The target is a DUF4296 domain-containing protein from Cytophagales.

Target sequence: MRTIKWAVMLIFLSCNENSKPPKDILGREKMAEILADIHMAESRVSKMNLRSMDSSVVVFSKLQQDIWAKYEVDSSLYNKSYSYYASNPEAMNSLYEIVTQKLEKTDTTSVKQ

Starting minibinder: VDIEEFLKQLSPDLLAVLIRHAKVLLKIFRKQNGDDDDDDDDDADADDDEIREALRAAALNMILYMRQNGISAQ

The predicted pose of the binder on its target:
Amino acid sequence: MRTIKWAVMLIFLSCNENSKPPKDILGREKMAEILADIHMAESRVSKMNLRSMDSSVVVFSKLQQDIWAKYEVDSSLYNKSYSYYASNPEAMNSLYEIVTQKLEKTDTTSVKQ
Amino acid sequence: VDIEEFLKQLSPDLLAVLIRHAKVLLKIFRKQNGDDDDDDDDDADADDDEIREALRAAALNMILYMRQNGISAQ
């Protein structure tokens, strides 16, 4: 009666990558929302006229953490996604069309009567 | 600390990404100044101080990205 050894092997959960959501990287739309907020935060920090880039990085890092929390993403997911777009010029172009559009809508909203 | 030295440390791929980010920051700065009638060639007419400020602002995200991925600025 040797059915135990290999019957157990059939149940082993070989790395179910599907236990991770289909978000291996962020899609264009969500990544563009995050990046639009990031660039606005960069603009805010720039207007603070801090004396050093190190000081600006510290302030910006707090804002970036707030942005990640807003979109419920962690730093690993964001950075993996950023690496994908940074290494793929066509994807980056498509992404930044959306980023630019979102930033224009933000200004248009402020101009709205 | 210095934006020019930071730029020298970037790979060509990351430098191209930073330049794209800086172009976005230039547009944001110009909208804040009320120059957002259209997106013509204002980028081409930006003076050095405007470009430097845009690059410095755009570098914030790039610096954090590099630190979080173990990409050292050499």

All structures and binding effects here come from a prediction model, with none measured at the bench.

## Variant 1: I28R + A57R

Binder I28 rests against target H39, M40 and L103, and binder A57 against target E42. The variant scores far below the starting design. The model cannot place it reliably; two long, charged side chains may be too much for these close-packed sites.

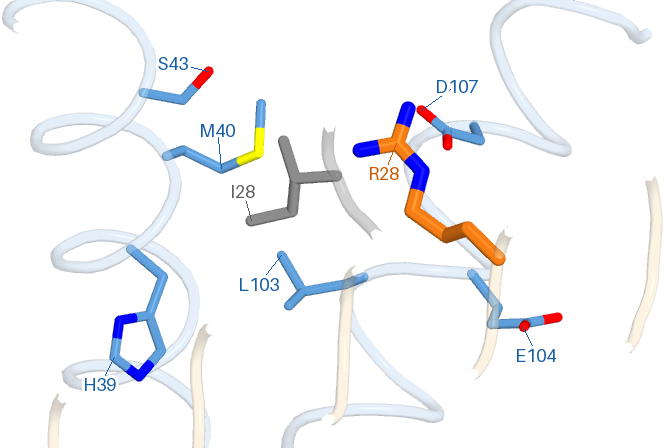
I28R overlaid on the starting pose near target H39, M40 and L103, with the old side chain gray, the new one orange and target residues blue. Only one of the repeated predictions is pictured each time, with dashes for its possible hydrogen bonds; only those that persist from model to model count as bonds in the text.

## Variant 2: V17I + I28L + Q32Y + N69E

Alongside I28, this changes V17, which touches target A86 and M92; Q32, which hydrogen-bonds to target S43 and touches K47; and N69, which grazes target N79 and S83. Predicted binding is much worse. Contacts with target M92, M40 and S43 disappear at binder positions 17, 28 and 32 respectively, probably outweighing E69's closer fit against target N79.

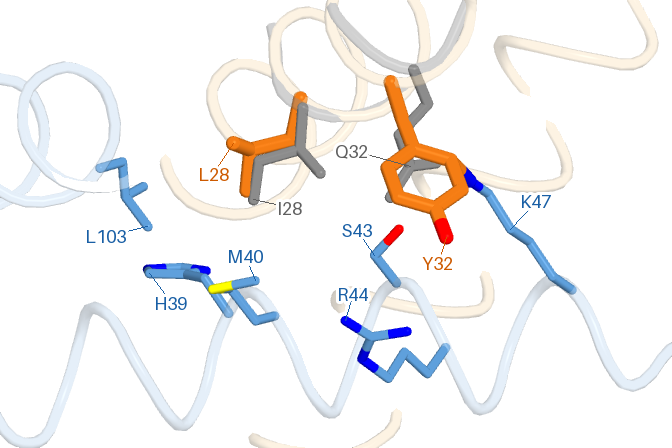
I28L and Q32Y near target M40, S43 and K47.

## Variant 3: H21L + N61K

Binder H21 hydrogen-bonds to target Y82 and Y96, and binder N61 to target Q64 and Y78. By the model, this variant is far less likely to bind. No dependable pose emerges. Leucine cannot make histidine's hydrogen bonds, and lysine may be too long for asparagine's site.

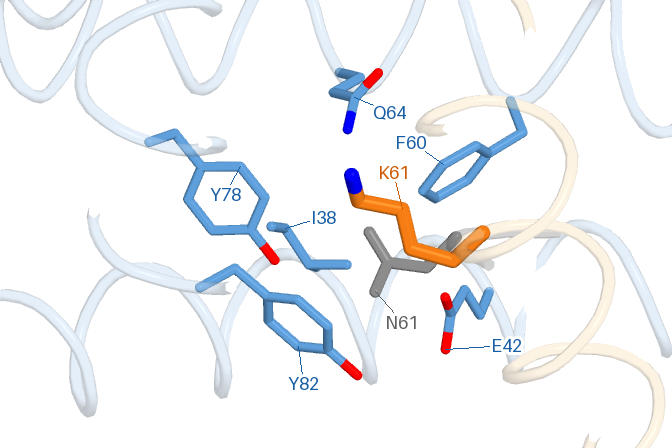
N61K among target I38, F60, Q64 and Y78.

## Variant 4: D2N + I28L + K31F + N69S

Binder K31 forms a salt bridge with target D107 and I28 reaches target L103, while D2 and N69 have little or no contact. The variant scores below the starting design. F31 only brushes target D107 and L28 loses target L103, either of which could explain the drop.

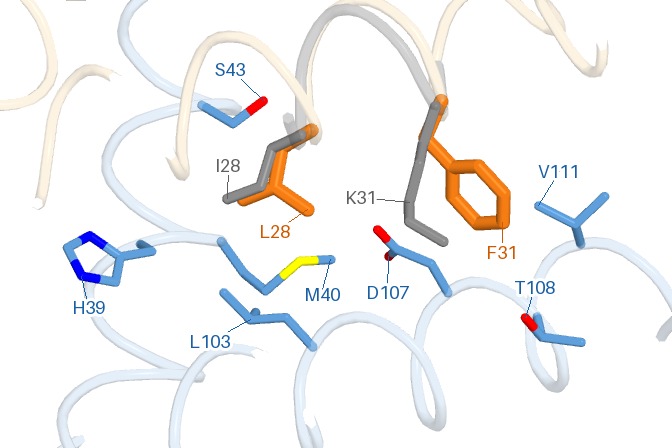
I28L and K31F near target M40, L103 and D107.

## Variant 5: V17Y + A57H + L64D + Y65Q

Binder L64 lies on target V57, F60 and S61, and binder Y65 on target Y82 and S83. V17 and A57 adjoin target A86 and E42, respectively. The substitutions are predicted to destabilize the complex severely. The binder's placement is uncertain, but putting aspartate on a largely nonpolar patch is one plausible cost.

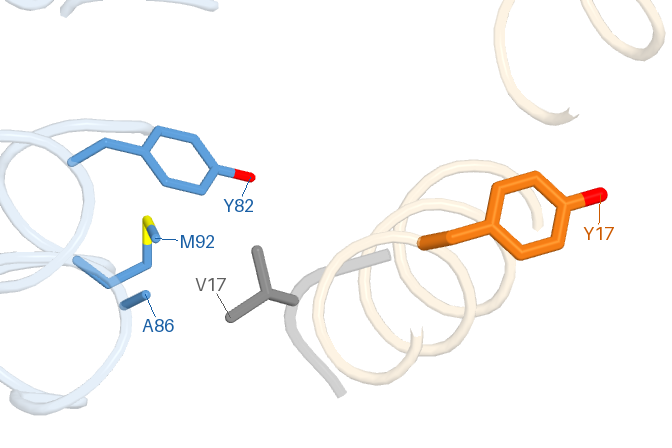
V17Y overlaid on the starting pose beside target Y82, A86 and M92.

## Variant 6: H21A + E53D + R56A + A58V

Binder H21 bridges two target tyrosines, E53 hydrogen-bonds to target S46, R56 touches target M53, and A58 skims target E42. The result is far inferior by the score. Without a reliable pose, losing the histidine ring is only a suspected cause, though it fits variant 3.

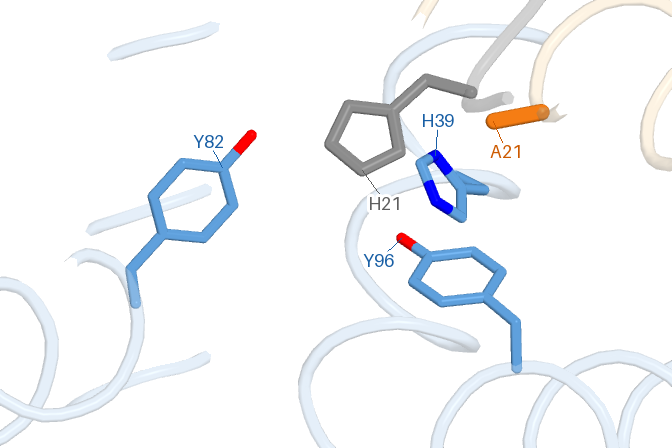
H21A overlaid on the starting pose among target H39, Y82 and Y96.

## Variant 7: V17L + R67Q

Binder V17 contacts target A86 and M92, while R67 lightly touches target D54 and V57. This pair is predicted to bind worse. L17 trades target M92 for Y82, Q67 has no steady partner, and binder R20, H21 and F29 each lose some packing. A small shift of the binder's second helix may be responsible.

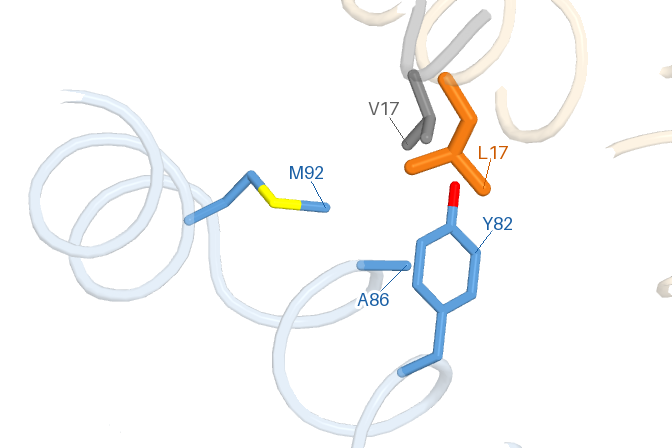
V17L beside target Y82, A86 and M92.

## Variant 8: I3W + V17L + R20M + Q68F

Binder I3 touches target M53, and V17 target A86 and M92. R20 and Q68 hydrogen-bond to target N93 and N79, respectively. The variant scores above the starting design and becomes the working design.

W3 and L17 keep the old partners, M20 lies on target M92 and Y96, and F68 spreads across target S75, S76 and N79. Binder V1 gains a backbone hydrogen bond to target D54. Nonpolar packing may repay the lost side-chain bonds, though no substitution can be credited alone.

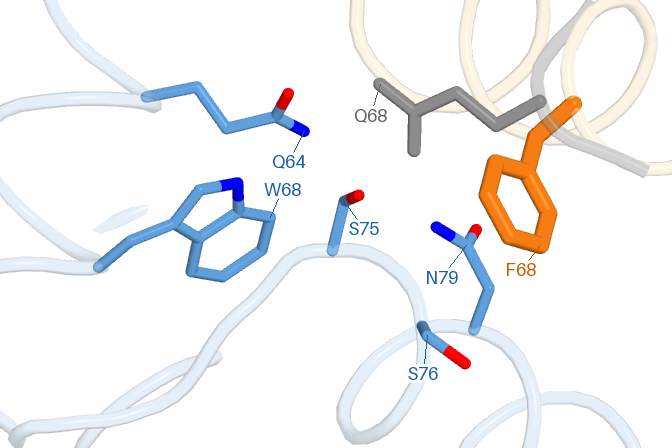
Q68F near target S75, S76 and N79.

## Variant 9: L25K + F68Y

Binder L25 nestles among target H39, E42 and S43, and binder F68 covers target S75, S76 and N79. Predicted binding falls far below that of the working design. K25 hydrogen-bonds to target S43 and the H39 backbone, while Y68 keeps only target N79. The new polar bonds apparently cannot replace the lost packing.

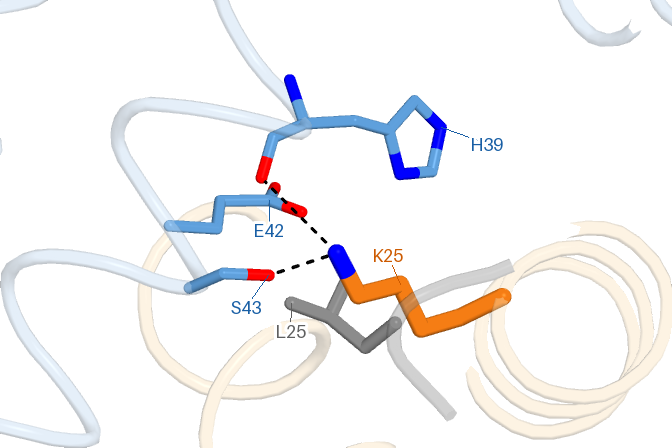
L25K beside target H39, E42 and S43.

## Variant 10: M20V + L25V + I28R + F68Y

Binder M20 rests on target M92 and Y96, L25 and I28 share target H39, and F68 covers the patch around target S76. The model rates this variant much less likely to bind. R28 gains a salt bridge to target D107, but all four positions shed packing, perhaps partly because the valines are too short.

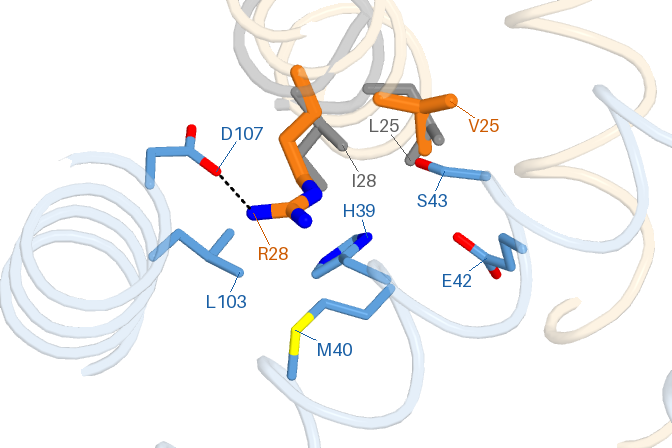
I28R and L25V near target H39, L103 and D107.

## Variant 11: V1M + N61D

Binder V1 bonds through its backbone to target D54. N61 sits against target I38 and F60, hydrogen-bonding to target Q64 and Y78. The pair is predicted to stabilize the complex, and both substitutions enter the working design.

Those contacts persist, while M1 adds packing on target M53, which binder R56 releases, and D61 adds packing on target Y78. Either could help. Aspartate's similarity in shape to asparagine probably preserves the hydrogen bonds.

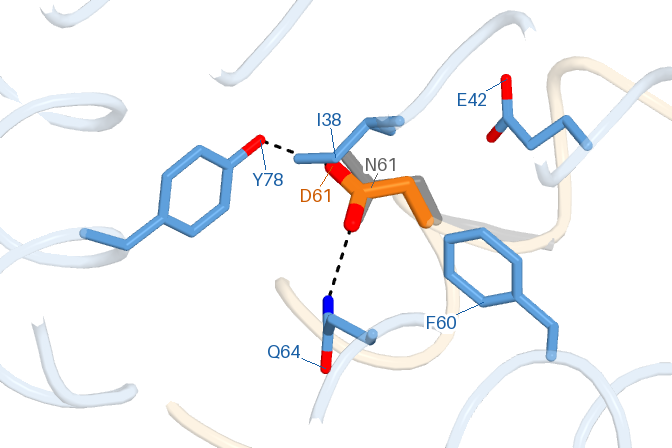
N61D among target I38, F60, Q64 and Y78.

## Variant 12: L17V + Y65W

Binder L17 now only grazes the target, while Y65 lies on target N79 and Y82 and hydrogen-bonds to S83. The variant scores below the working design. Both new residues gain contacts, but binder M1 and H21 lose hydrogen bonds to target D54 and Y82, and F68 loses target S75. The larger ring may displace the binder.

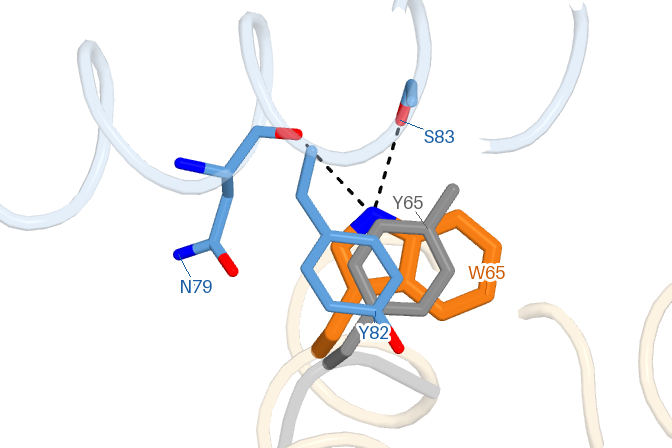
Y65W beside target N79, Y82 and S83.

## Variant 13: L17I + E53I + A57V + A58V

Binder L17 is marginal to the interface, E53 bonds to target S46, and both alanines face target E42. This combination is predicted to bind far worse. It has no trustworthy pose, so crowding by the valines and loss of the glutamate's hydrogen bond remain conjectures.

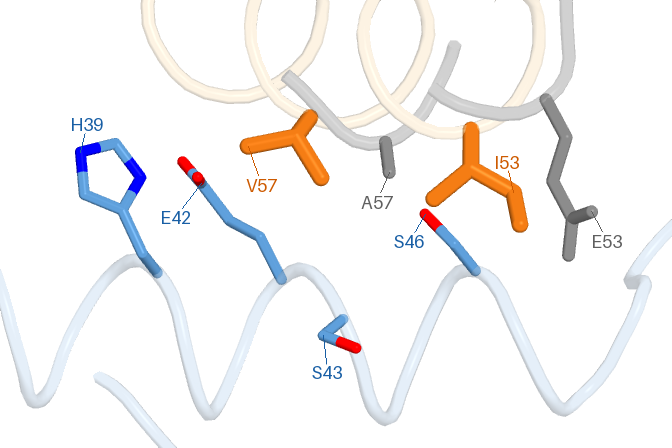
A57V and E53I near target E42 and S46.

## Variant 14: M1N + K27Y + Q32S + L64Y

Binder M1 holds target M53 and D54, K27 skims target T100, Q32 bonds to target S43 and K47, and L64 covers target V57, F60 and S61. By the score, the variant is greatly inferior. N1 disengages, S32 keeps only target K47, and Y64 moves to target Q64 and S75. Y27's new contact with target L103 seems too little compensation.

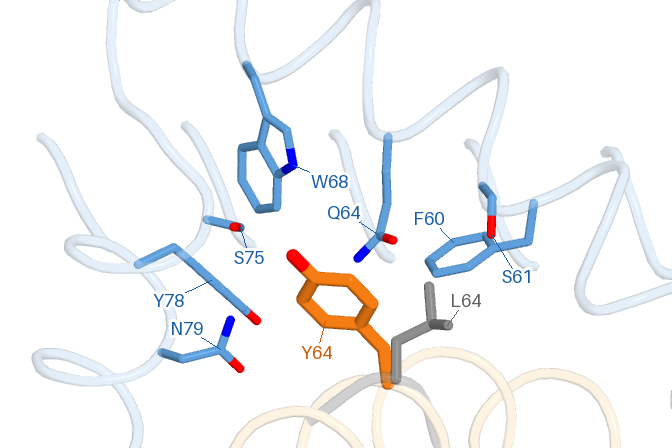
L64Y near target F60, Q64 and S75.

## Variant 15: M20F + A57V

Binder M20 touches target M92 and Y96, and A57 touches target E42. The pair scores far below the working design. Both replacements keep their partners, but binder H21 loses its bonds to target Y82 and Y96 and bonds to target E42 instead. Added bulk at either site may push the histidine out of place.

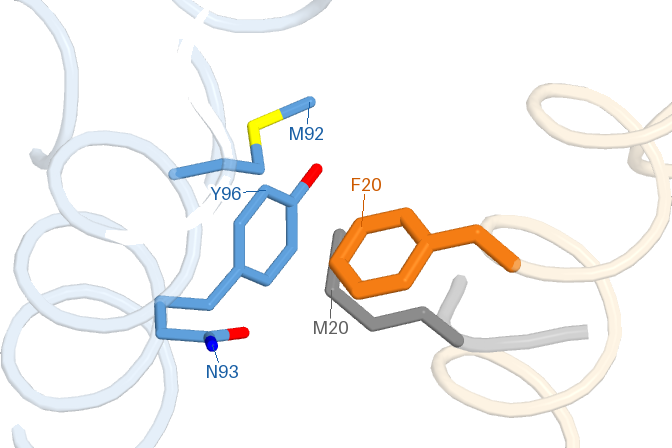
M20F beside target M92, N93 and Y96.

## Variant 16: L17M + L25R + E53V + A58L

Binder L25 fits against target H39, E42 and S43, and E53 bonds to target S46; L17 and A58 make only glancing contact. Binding becomes far less likely, by the model. No convincing arrangement is found, though losing the leucine at 25 is a suspect, as in variants 9 and 10.

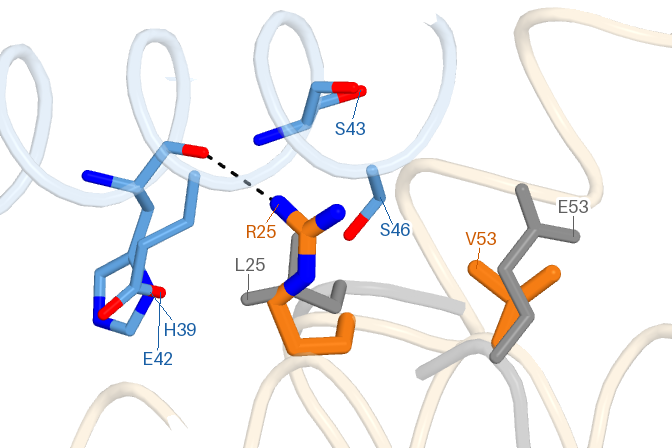
L25R and E53V near target H39, E42 and S46.

## Variant 17: L25D + E53S + A57L + I63L

Binder L25 and A57 both touch target E42, E53 bonds to target S46, and I63 lies on target M53 and V57. The changes are predicted to destabilize the complex strongly. D25 hydrogen-bonds to target H39, but it and binder D61 now sit close to target E42, suggesting charge repulsion. Binder S53 has no steady contact, and L60 and L63 lose packing.

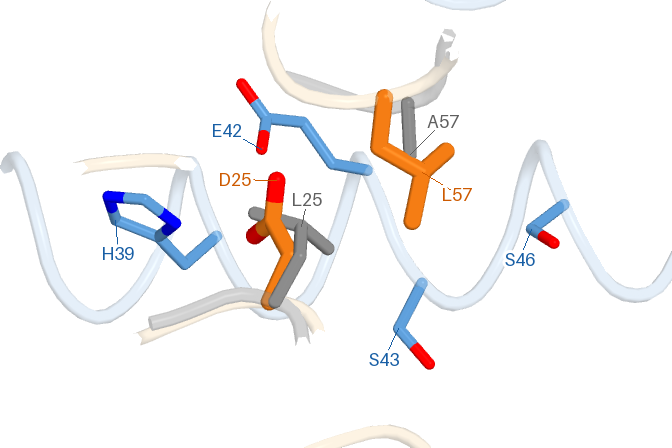
L25D and A57L near target H39, E42 and S46.

## Final design

The best design by prediction is variant 11, carrying V1M + I3W + V17L + R20M + N61D + Q68F relative to the start.

Final sequence: MDWEEFLKQLSPDLLALLIMHAKVLLKIFRKQNGDDDDDDDDDADADDDEIREALRAAALDMILYMRFNGISAQ

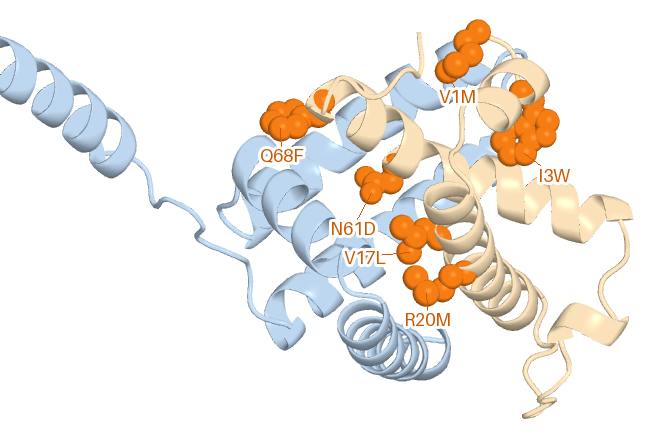
The final complex, with the target pale blue, the binder pale orange and substituted side chains as orange spheres.

## What the predictions favor

The binder's second and third helices carry most of the modelled interface. Because substitutions always come in groups, preferences at single positions are inferences.

The predictions favor aliphatic side chains at binder 25 and 28 around target H39, and at binder 60, 63 and 64 around target V57. Further nonpolar packing accompanies the gains: binder M1 and W3 on target M53, M20 on target M92 and Y96, and F68 on target S75, S76 and N79.

Polar residues are favored where they fit specific partners: binder H21 between target Y82 and Y96, a short D61 at target Q64 and Y78, Q32 at target S43 and K47, and E53 at target S46.

Changes to avoid include enlarging binder A57 or A58, putting charge at binder 25, 28 or 64, and adding bulk that gains local contacts at the expense of H21's hydrogen bonds.